# A minibinder against a Corynebacterium oxidoreductase

The binder covered a largely nonpolar surface on an oxidoreductase from Corynebacterium, where loops ran into strands between flanking helices. Valine, isoleucine and proline side chains offered places to pack, and exposed backbone offered hydrogen bonds.

Target sequence, possibly a single domain of the enzyme: MREADLRYLQEWVSTHAVVEAFVEPETIVNEMSVVLVDITGEFTRRRIGGPKGIDVISSTLGVPVYDVEETGYPQRMREKIERDRILRKREEQRERREKLQRERGESQ

Starting minibinder, 84 residues: QKKNPPSKYNYYMSPEDLKYWEKILELAMEYLEYLEEEGGEEELDELEREIESLFEKMQARGNPSFSRQKKQVEKIFKKRRKQQ

Structure prediction before any mutation:
């Protein structure tokens, strides 16, 4: 686990409220990583290398650490992602509608 | 491919401490909902007291690891009062 990533995670914990950590398994292409989620559903992700990284984050961050394969991601994280997606969709639709209205006005 | 040990709860935290944490999480989420909906000041004050009481109980159990989290939650409470 890189020192810069650990410092980033420590700072994130110290600046966000009610933080929980979710460990993601290694894959063929990716190292093991951790996702931190705060009370609002905001999150960040950093690589932790391998299983020793779990011990490092658990002994240093002072927040609950879960296995995402066992617990899943918290509902507040999923709700924030969905809310943000909906808001982006509405903004895109409004911009498209305004663009089409300008085009109709020009062709008249 | 390596599997992490199974756990719904923290490998490094006692079940008793997780119980307090889960209640803090529940109440803090309720607090934010009231705050966003501009809920009553009495309800917000009561939630603040309950959350602080739970943090104090965790500290009294000799587990200081959540003191930084308590500070962040208290900043949310102070921010509310400052905006009034």
């Amino acid at each position: 686990m890189r020192e810069a990533d650990l410092r980033y995670l420590q700072e994130w914990v110290s600046t966000h409220a009610v933080v929980e950590a979710f460990v993601e398994p290694e894959t063929i292409v990716n190292e093991m990583s951790v996702v931190l989620v705060d009370i609002t559903g905001e999150f960040t992700r950093r690589r932790i290398g391998g299983p020793k990284g779990i011990d490092v984050i658990s002994s240093t961050l002072g927040v609950p650490v879960y296995d995402v394969e066992e617990t899943g991601y918290p509902q507040r994280m999923r709700e924030k992602i969905e809310r943000d997606r909906i808001l982006r969709k509405r903004e895109e639709q409004r911009e498209r509608r305004e663009k089409l209205q300008r085009e109709r006005g020009e062709s008249q | 491919q390596k599997k992490n040990p199974p756990s719904k709860y923290n490998y490094y935290m006692s079940p008793e401490d997780l119980k307090y944490w889960e209640k803090i999480l529940e109440l803090a989420m309720e607090y934010l909902e009231y705050l966003e909906e501009e809920g009553g000041e009495e309800e917000l004050d009561e939630l603040e007291r309950e959350i602080e009481s739970l943090f104090e109980k965790m500290q009294a159990r000799g587990n200081p690891s959540f003191s930084r989290q308590k500070k962040q939650v208290e900043k949310i409470f102070k921010k509310r009062r400052k905006q009034q």

The binder met this surface with its N-terminal loop, helix 1 and helix 3. Every structure here was computed, and each outcome came from a prediction about the interface, with no affinity measured. Each variant was built on the current lead, initially the starting design, and compared with it; a swap was carried forward only where stated.

## The helices over the target's valines

The first swap, Q69N, shortened a glutamine in binder helix 3 that hydrogen-bonded to the backbone of target Val13, His16, Val18 and Val19 and lay against Val18, Val19 and Val63. It was predicted to impair binding. Asparagine kept only the bonds to Val18 and Val19, perhaps leaving a polar group poorly satisfied among valines.

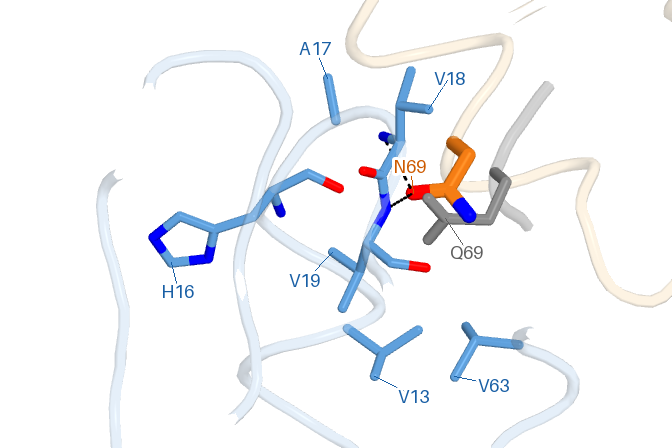
Q69N beside target Val13, His16, Val18 and Val19, with the old side chain gray, the new one orange and target residues blue. Only one of the repeated predictions is pictured each time, with dashes for its possible hydrogen bonds; only those that persist from model to model count as bonds in the text.

In helix 1, W21L replaced a tryptophan that covered target Val18, Val19, Glu20 and Pro64 and hydrogen-bonded to Glu20. The variant was a far poorer predicted binder. It could not be placed reliably; leucine presumably fell short because it lacked both the broad ring and its NH donor.

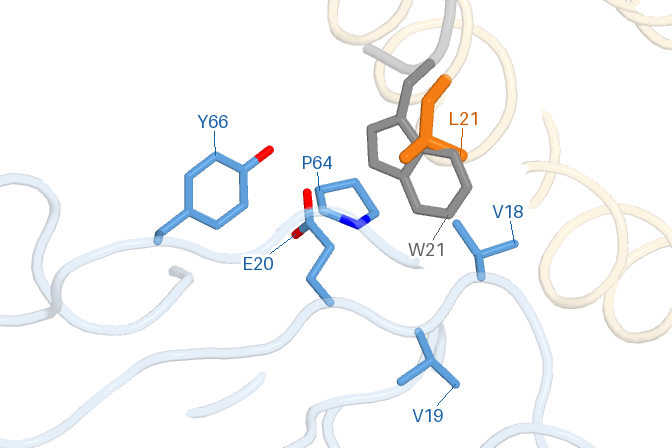
W21L overlaid on the earlier pose, near target Val18, Glu20 and Pro64.

Binder Gln72 lay along target Ser14 through Ala17, bonding to the Ser14 backbone. Q72Y was predicted to impair binding severely. No dependable pose emerged, though a rigid ring may have been too bulky here.

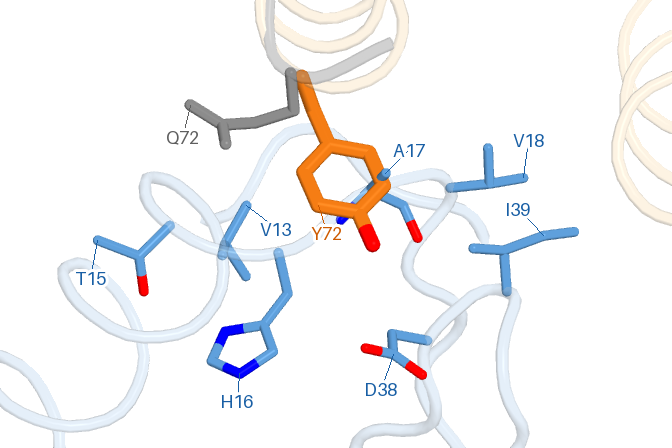
Q72Y overlaid on the earlier pose, near target Thr15, His16 and Ala17.

F66L changed a helix 3 residue that only grazed target Gly62, Val63 and Pro64. Predicted binding was about the same. Leucine still brushed Gly62, which binder Tyr12 now also met, so the phenyl ring apparently contributed little.

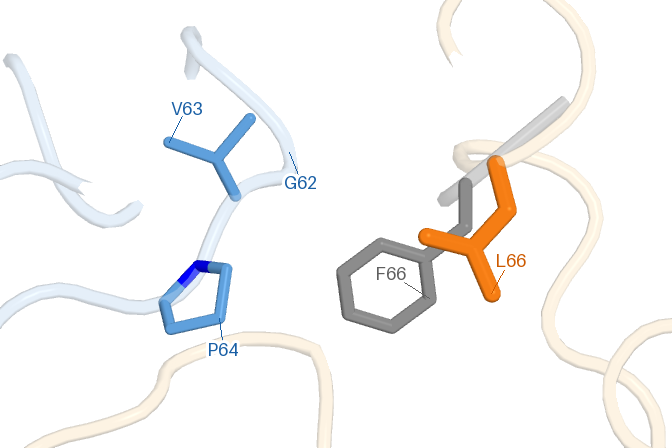
F66L beside target Gly62, Val63 and Pro64.

Q69V returned to binder Gln69, with its bonds to the backbone of target Val13, His16, Val18 and Val19. This variant was a better predicted binder and became the current lead. Valine gave up those bonds and merely skimmed Val18. Elsewhere, binder Tyr11 and Ser65 gained hydrogen bonds to target Asp55 and the Gly62 backbone, respectively, while some other contacts lapsed. A small nonpolar residue may have avoided the cost of burying either amide.

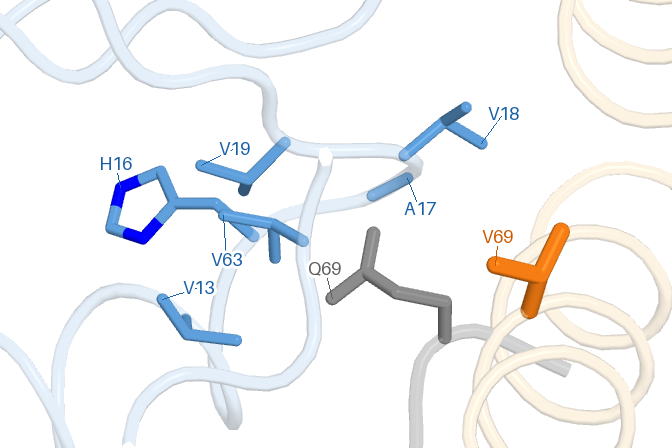
Q69V among target Val13, Val18, Val19 and Val63.

## Around target Pro64 and Ser58

Binder Leu18, in helix 1, rested on target Pro64. L18I was predicted to impair binding greatly, and the complex had no trustworthy arrangement. Since the two side chains were isomers, shape was the likely cause: branching beside the backbone could have disturbed the helix or its fit against proline.

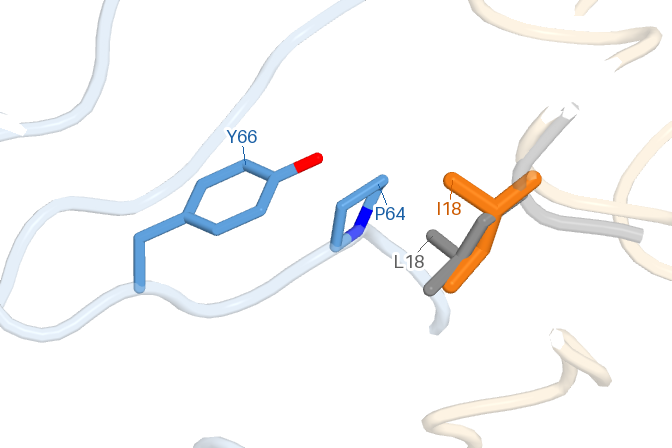
L18I overlaid on the earlier pose, near target Pro64 and Tyr66.

Y12N removed a ring in the binder loop that leaned on target Ser58 and Ser59. It left predicted binding essentially unchanged. Asparagine scarcely reached either serine, and contacts elsewhere were both gained and lost, suggesting that the ring was dispensable.

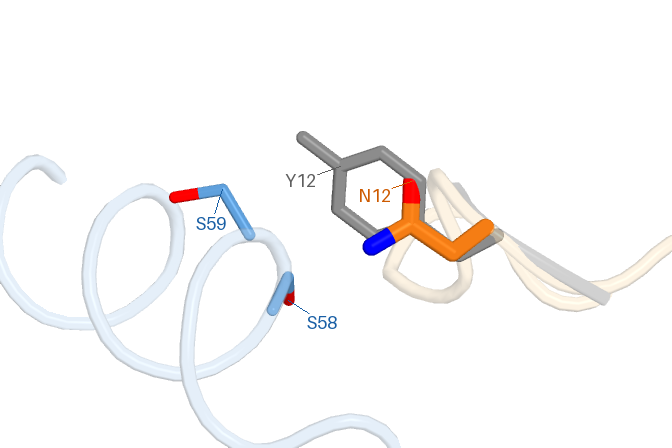
Y12N beside target Ser58 and Ser59.

Y12T replaced the same tyrosine, still against those serines, and gave a poorer predicted binder. Threonine touched target Ser58 and Val65 and bonded to the backbone of Val63 and Val65, while binder Tyr9 changed partners. Because asparagine had been tolerated, rearrangement of the loop seemed a likelier cause than loss of the ring.

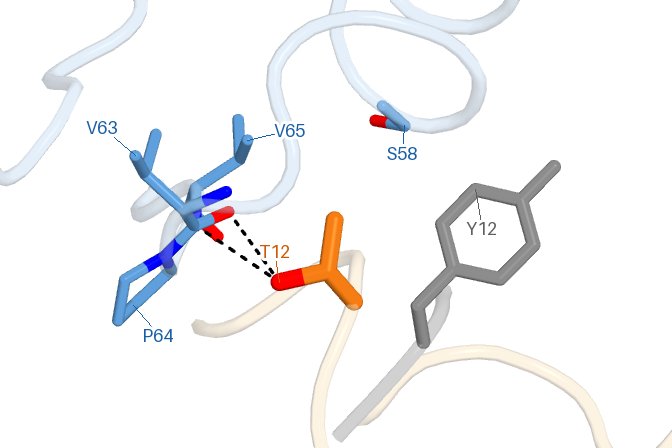
Y12T near target Ser58, Val63 and Val65, with the old binder overlaid on the new pose.

From helix 3, binder Arg68 contacted target Val13 and bonded to the Gly62 backbone. R68Y was predicted to impair binding sharply. Tyrosine touched target Val13 and Val63 and bonded instead to the backbone of Val13, His16 and Val19, while binder Tyr9 lost contacts. Arginine's flexible reach toward target Gly62 was probably worth more than these replacements.

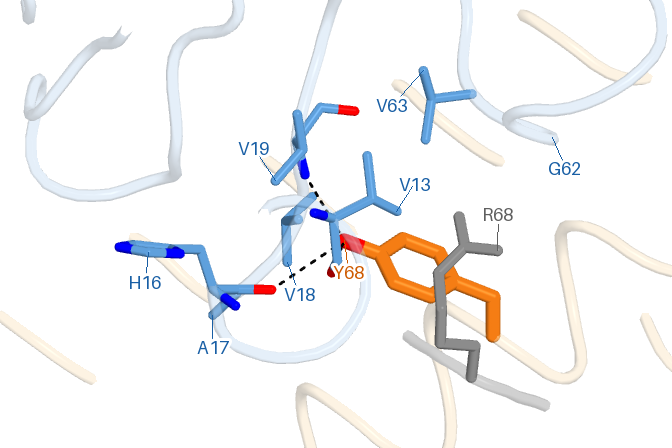
R68Y among target Val13, His16, Val19 and Gly62.

## The target strand from Val65 to Asp67

Y9K exchanged a binder loop tyrosine that spread across target Val23, Ile54, Val65, Tyr66 and Asp67, its backbone bonding to Ser58. The swap was predicted to improve binding and joined Q69V in the current lead. Lysine made no lasting target contact, but binder Tyr12 now met target Val63, binder Leu18 met target Tyr66, and binder Arg68 bonded to the target's Leu61 backbone. Although other contacts disappeared, releasing the ring may have let the binder settle better.

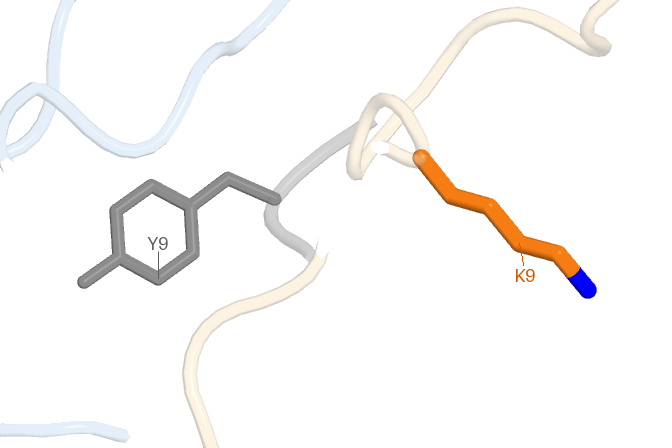
Y9K, with the old binder overlaid on the new pose.

## Helix 1 near target Val18 and Ile39

L25F enlarged a binder leucine that sat against target Val18. The result was a much poorer predicted binder. Phenylalanine kept that contact and added target Ile39 and Arg76, so the contacts did not explain the decline; crowding was one possibility.

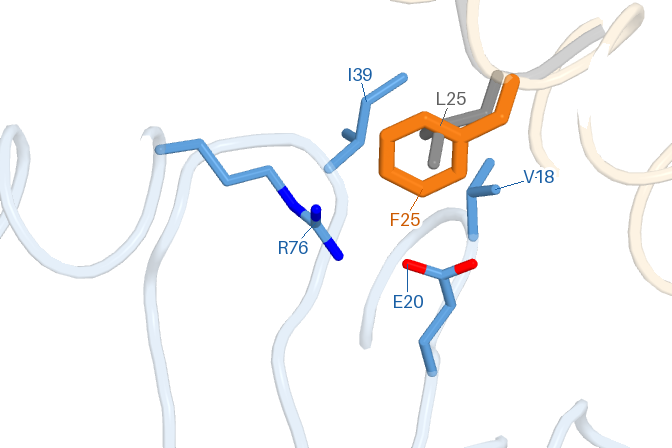
L25F beside target Val18, Ile39 and Arg76.

Binder Ala28 hardly reached target Ile39. With A28V, predicted binding stayed roughly level. Valine made fuller contact with Ile39, but binder Leu25 left target Val18, and the two changes may have cancelled.

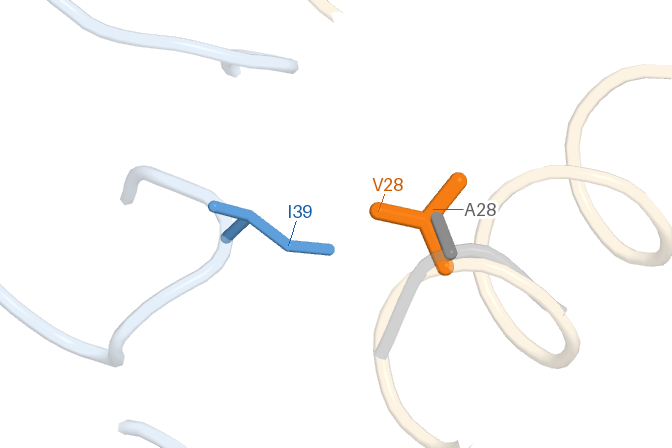
A28V beside target Ile39.

## The N-terminal loop and the start of helix 1

M13I altered a binder loop methionine lying on target Pro64. It was predicted to impair binding heavily. No reliable pose remained, possibly because shorter, branched isoleucine could not follow methionine's path to the proline.

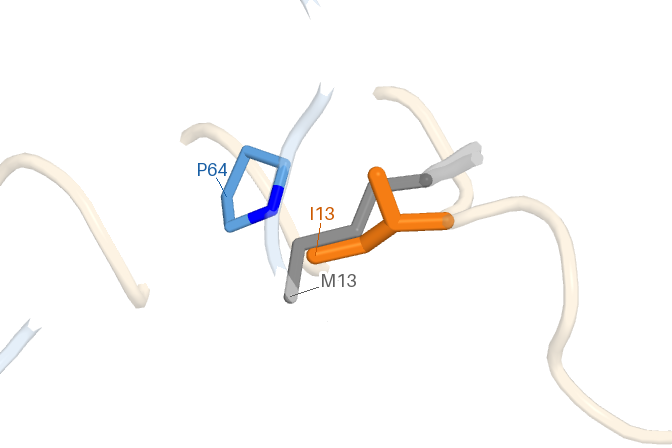
M13I overlaid on the earlier pose, near target Pro64.

K3D reversed the charge of a binder residue with no stable target partner. Predicted binding hardly moved. Aspartate found no partner either, which probably made the charge unimportant.

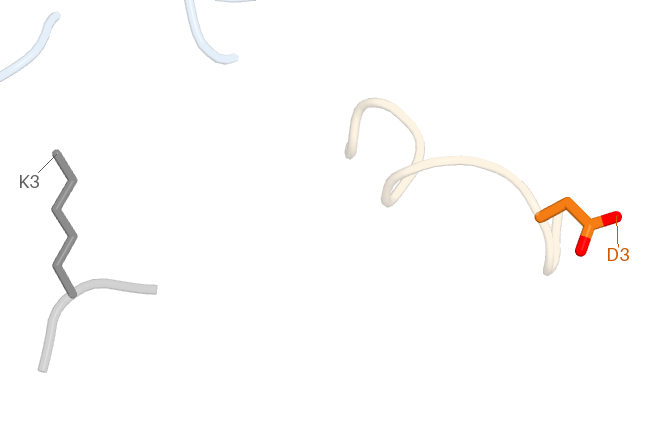
K3D, with the old binder overlaid on the new pose.

Binder Pro6 just brushed target Glu70, and P6S gave a comparable predicted binder. Serine held no persistent contact, so neither that touch nor proline's rigidity seemed necessary.

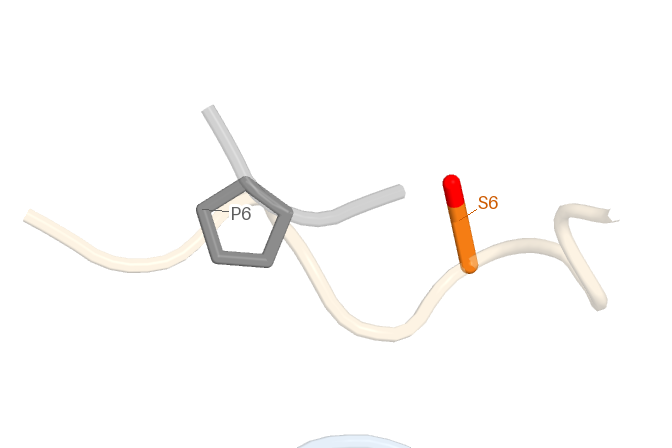
P6S, with the old binder overlaid on the new pose.

W21K revisited binder Trp21, which now covered target Val18, Glu20 and Pro64 and still bonded to Glu20. This was a far poorer predicted binder. In a shifted pose, lysine formed a salt bridge with target Glu20 and touched Tyr66, but left Val18 and Pro64 and approached the target's positively charged Arg76. As with leucine, losing the broad indole was the likely cost.

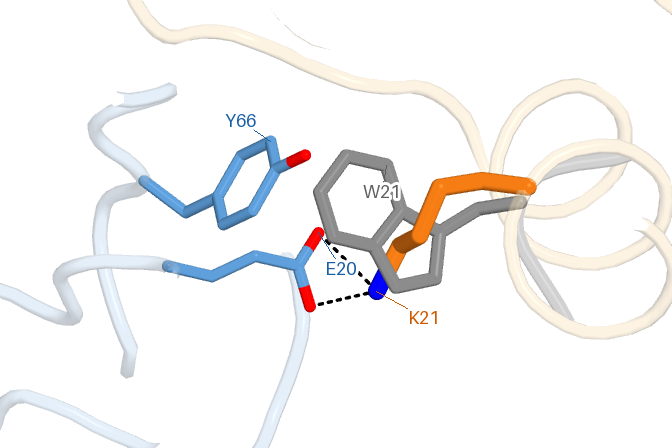
W21K near target Glu20 and Tyr66, with the old binder overlaid on the new pose.

K8A trimmed a binder lysine that lay against target Glu70 and bonded to it through its own backbone. The swap was about neutral for predicted binding. Alanine only skirted target Tyr66, Glu70 and Thr71, suggesting that the lysine's contacts were peripheral.

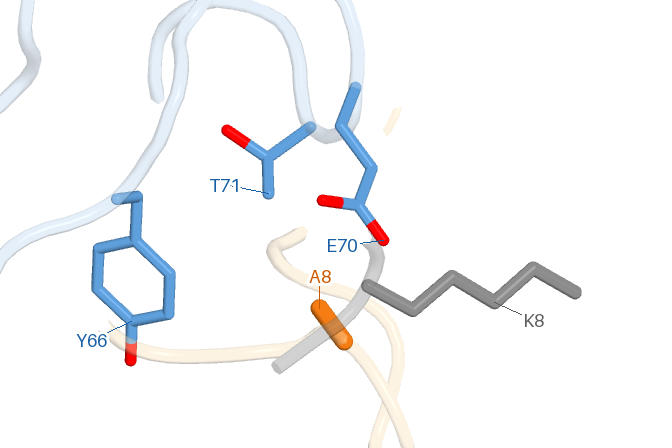
K8A beside target Tyr66, Glu70 and Thr71.

M13R put a charge in place of the binder methionine on target Pro64. It was predicted to impair binding drastically, and placement of the binder became uncertain. Arginine had length and isoleucine had been nonpolar, but this position seemed to need both properties.

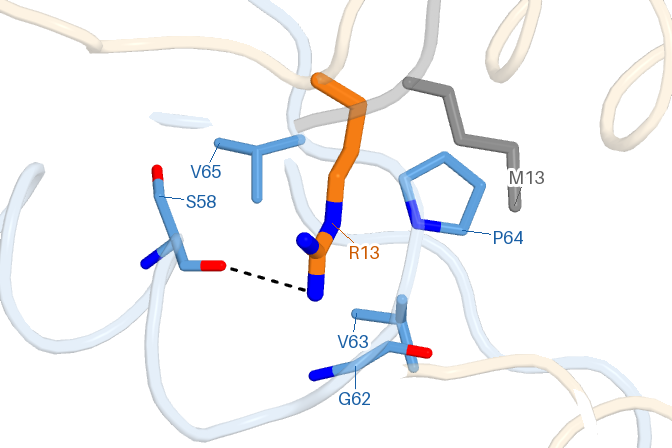
M13R near target Gly62, Val63 and Pro64.

N4I changed a binder asparagine that had no regular contact with the target. The variant was a similar predicted binder. Isoleucine also stayed unengaged, presumably too far from the interface to matter.

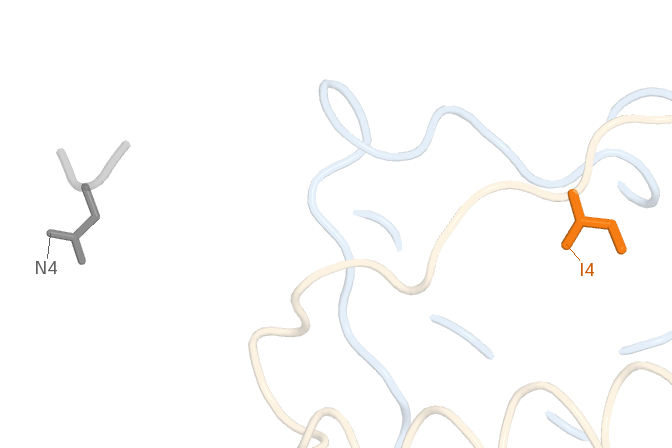
N4I, with the old binder overlaid on the new pose.

## The whole interface

The best design carried Q69V and Y9K and was a far better predicted binder than the start, with a confidently modelled interface.

Final sequence: QKKNPPSKKNYYMSPEDLKYWEKILELAMEYLEYLEEEGGEEELDELEREIESLFEKMQARGNPSFSRVKKQVEKIFKKRRKQQ

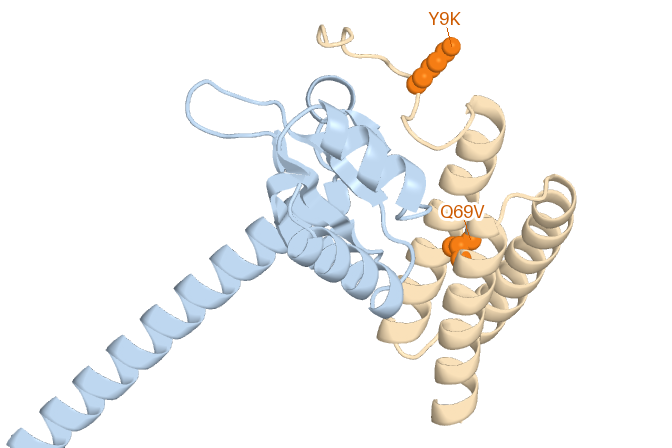
The final complex, with the target pale blue, the binder pale orange and the side chains changed by Y9K and Q69V as orange spheres.

The predictions favored a closely fitted nonpolar core. On the binder, that meant flexible Met13 and leucine at position 18 against target Pro64, and Trp21 spanning target Val18 and Pro64 while donating a hydrogen bond to Glu20. Binder Leu25 continued this surface over target Val18. Binder Met29 and Leu32 covered target Ile39, and binder Tyr11 paired with the target's Val65 backbone, although these positions were never varied.

In binder helix 3, the predictions preferred arginine at 68 for reaching the backbone of target Leu61 and Gly62, small nonpolar valine over an amide at 69, and glutamine over tyrosine at 72. In the binder loop, they preferred an unengaged lysine to tyrosine at 9 and tolerated the swaps tried at 3, 4, 6 and 8.

They disfavored branching beside the backbone at binder positions 12, 13 and 18, positive charge at 13 and 21, and new aromatic rings at 25, 68 and 72. Added contacts alone were a poor guide: both retained swaps gave up contacts of their own while predicted binding improved.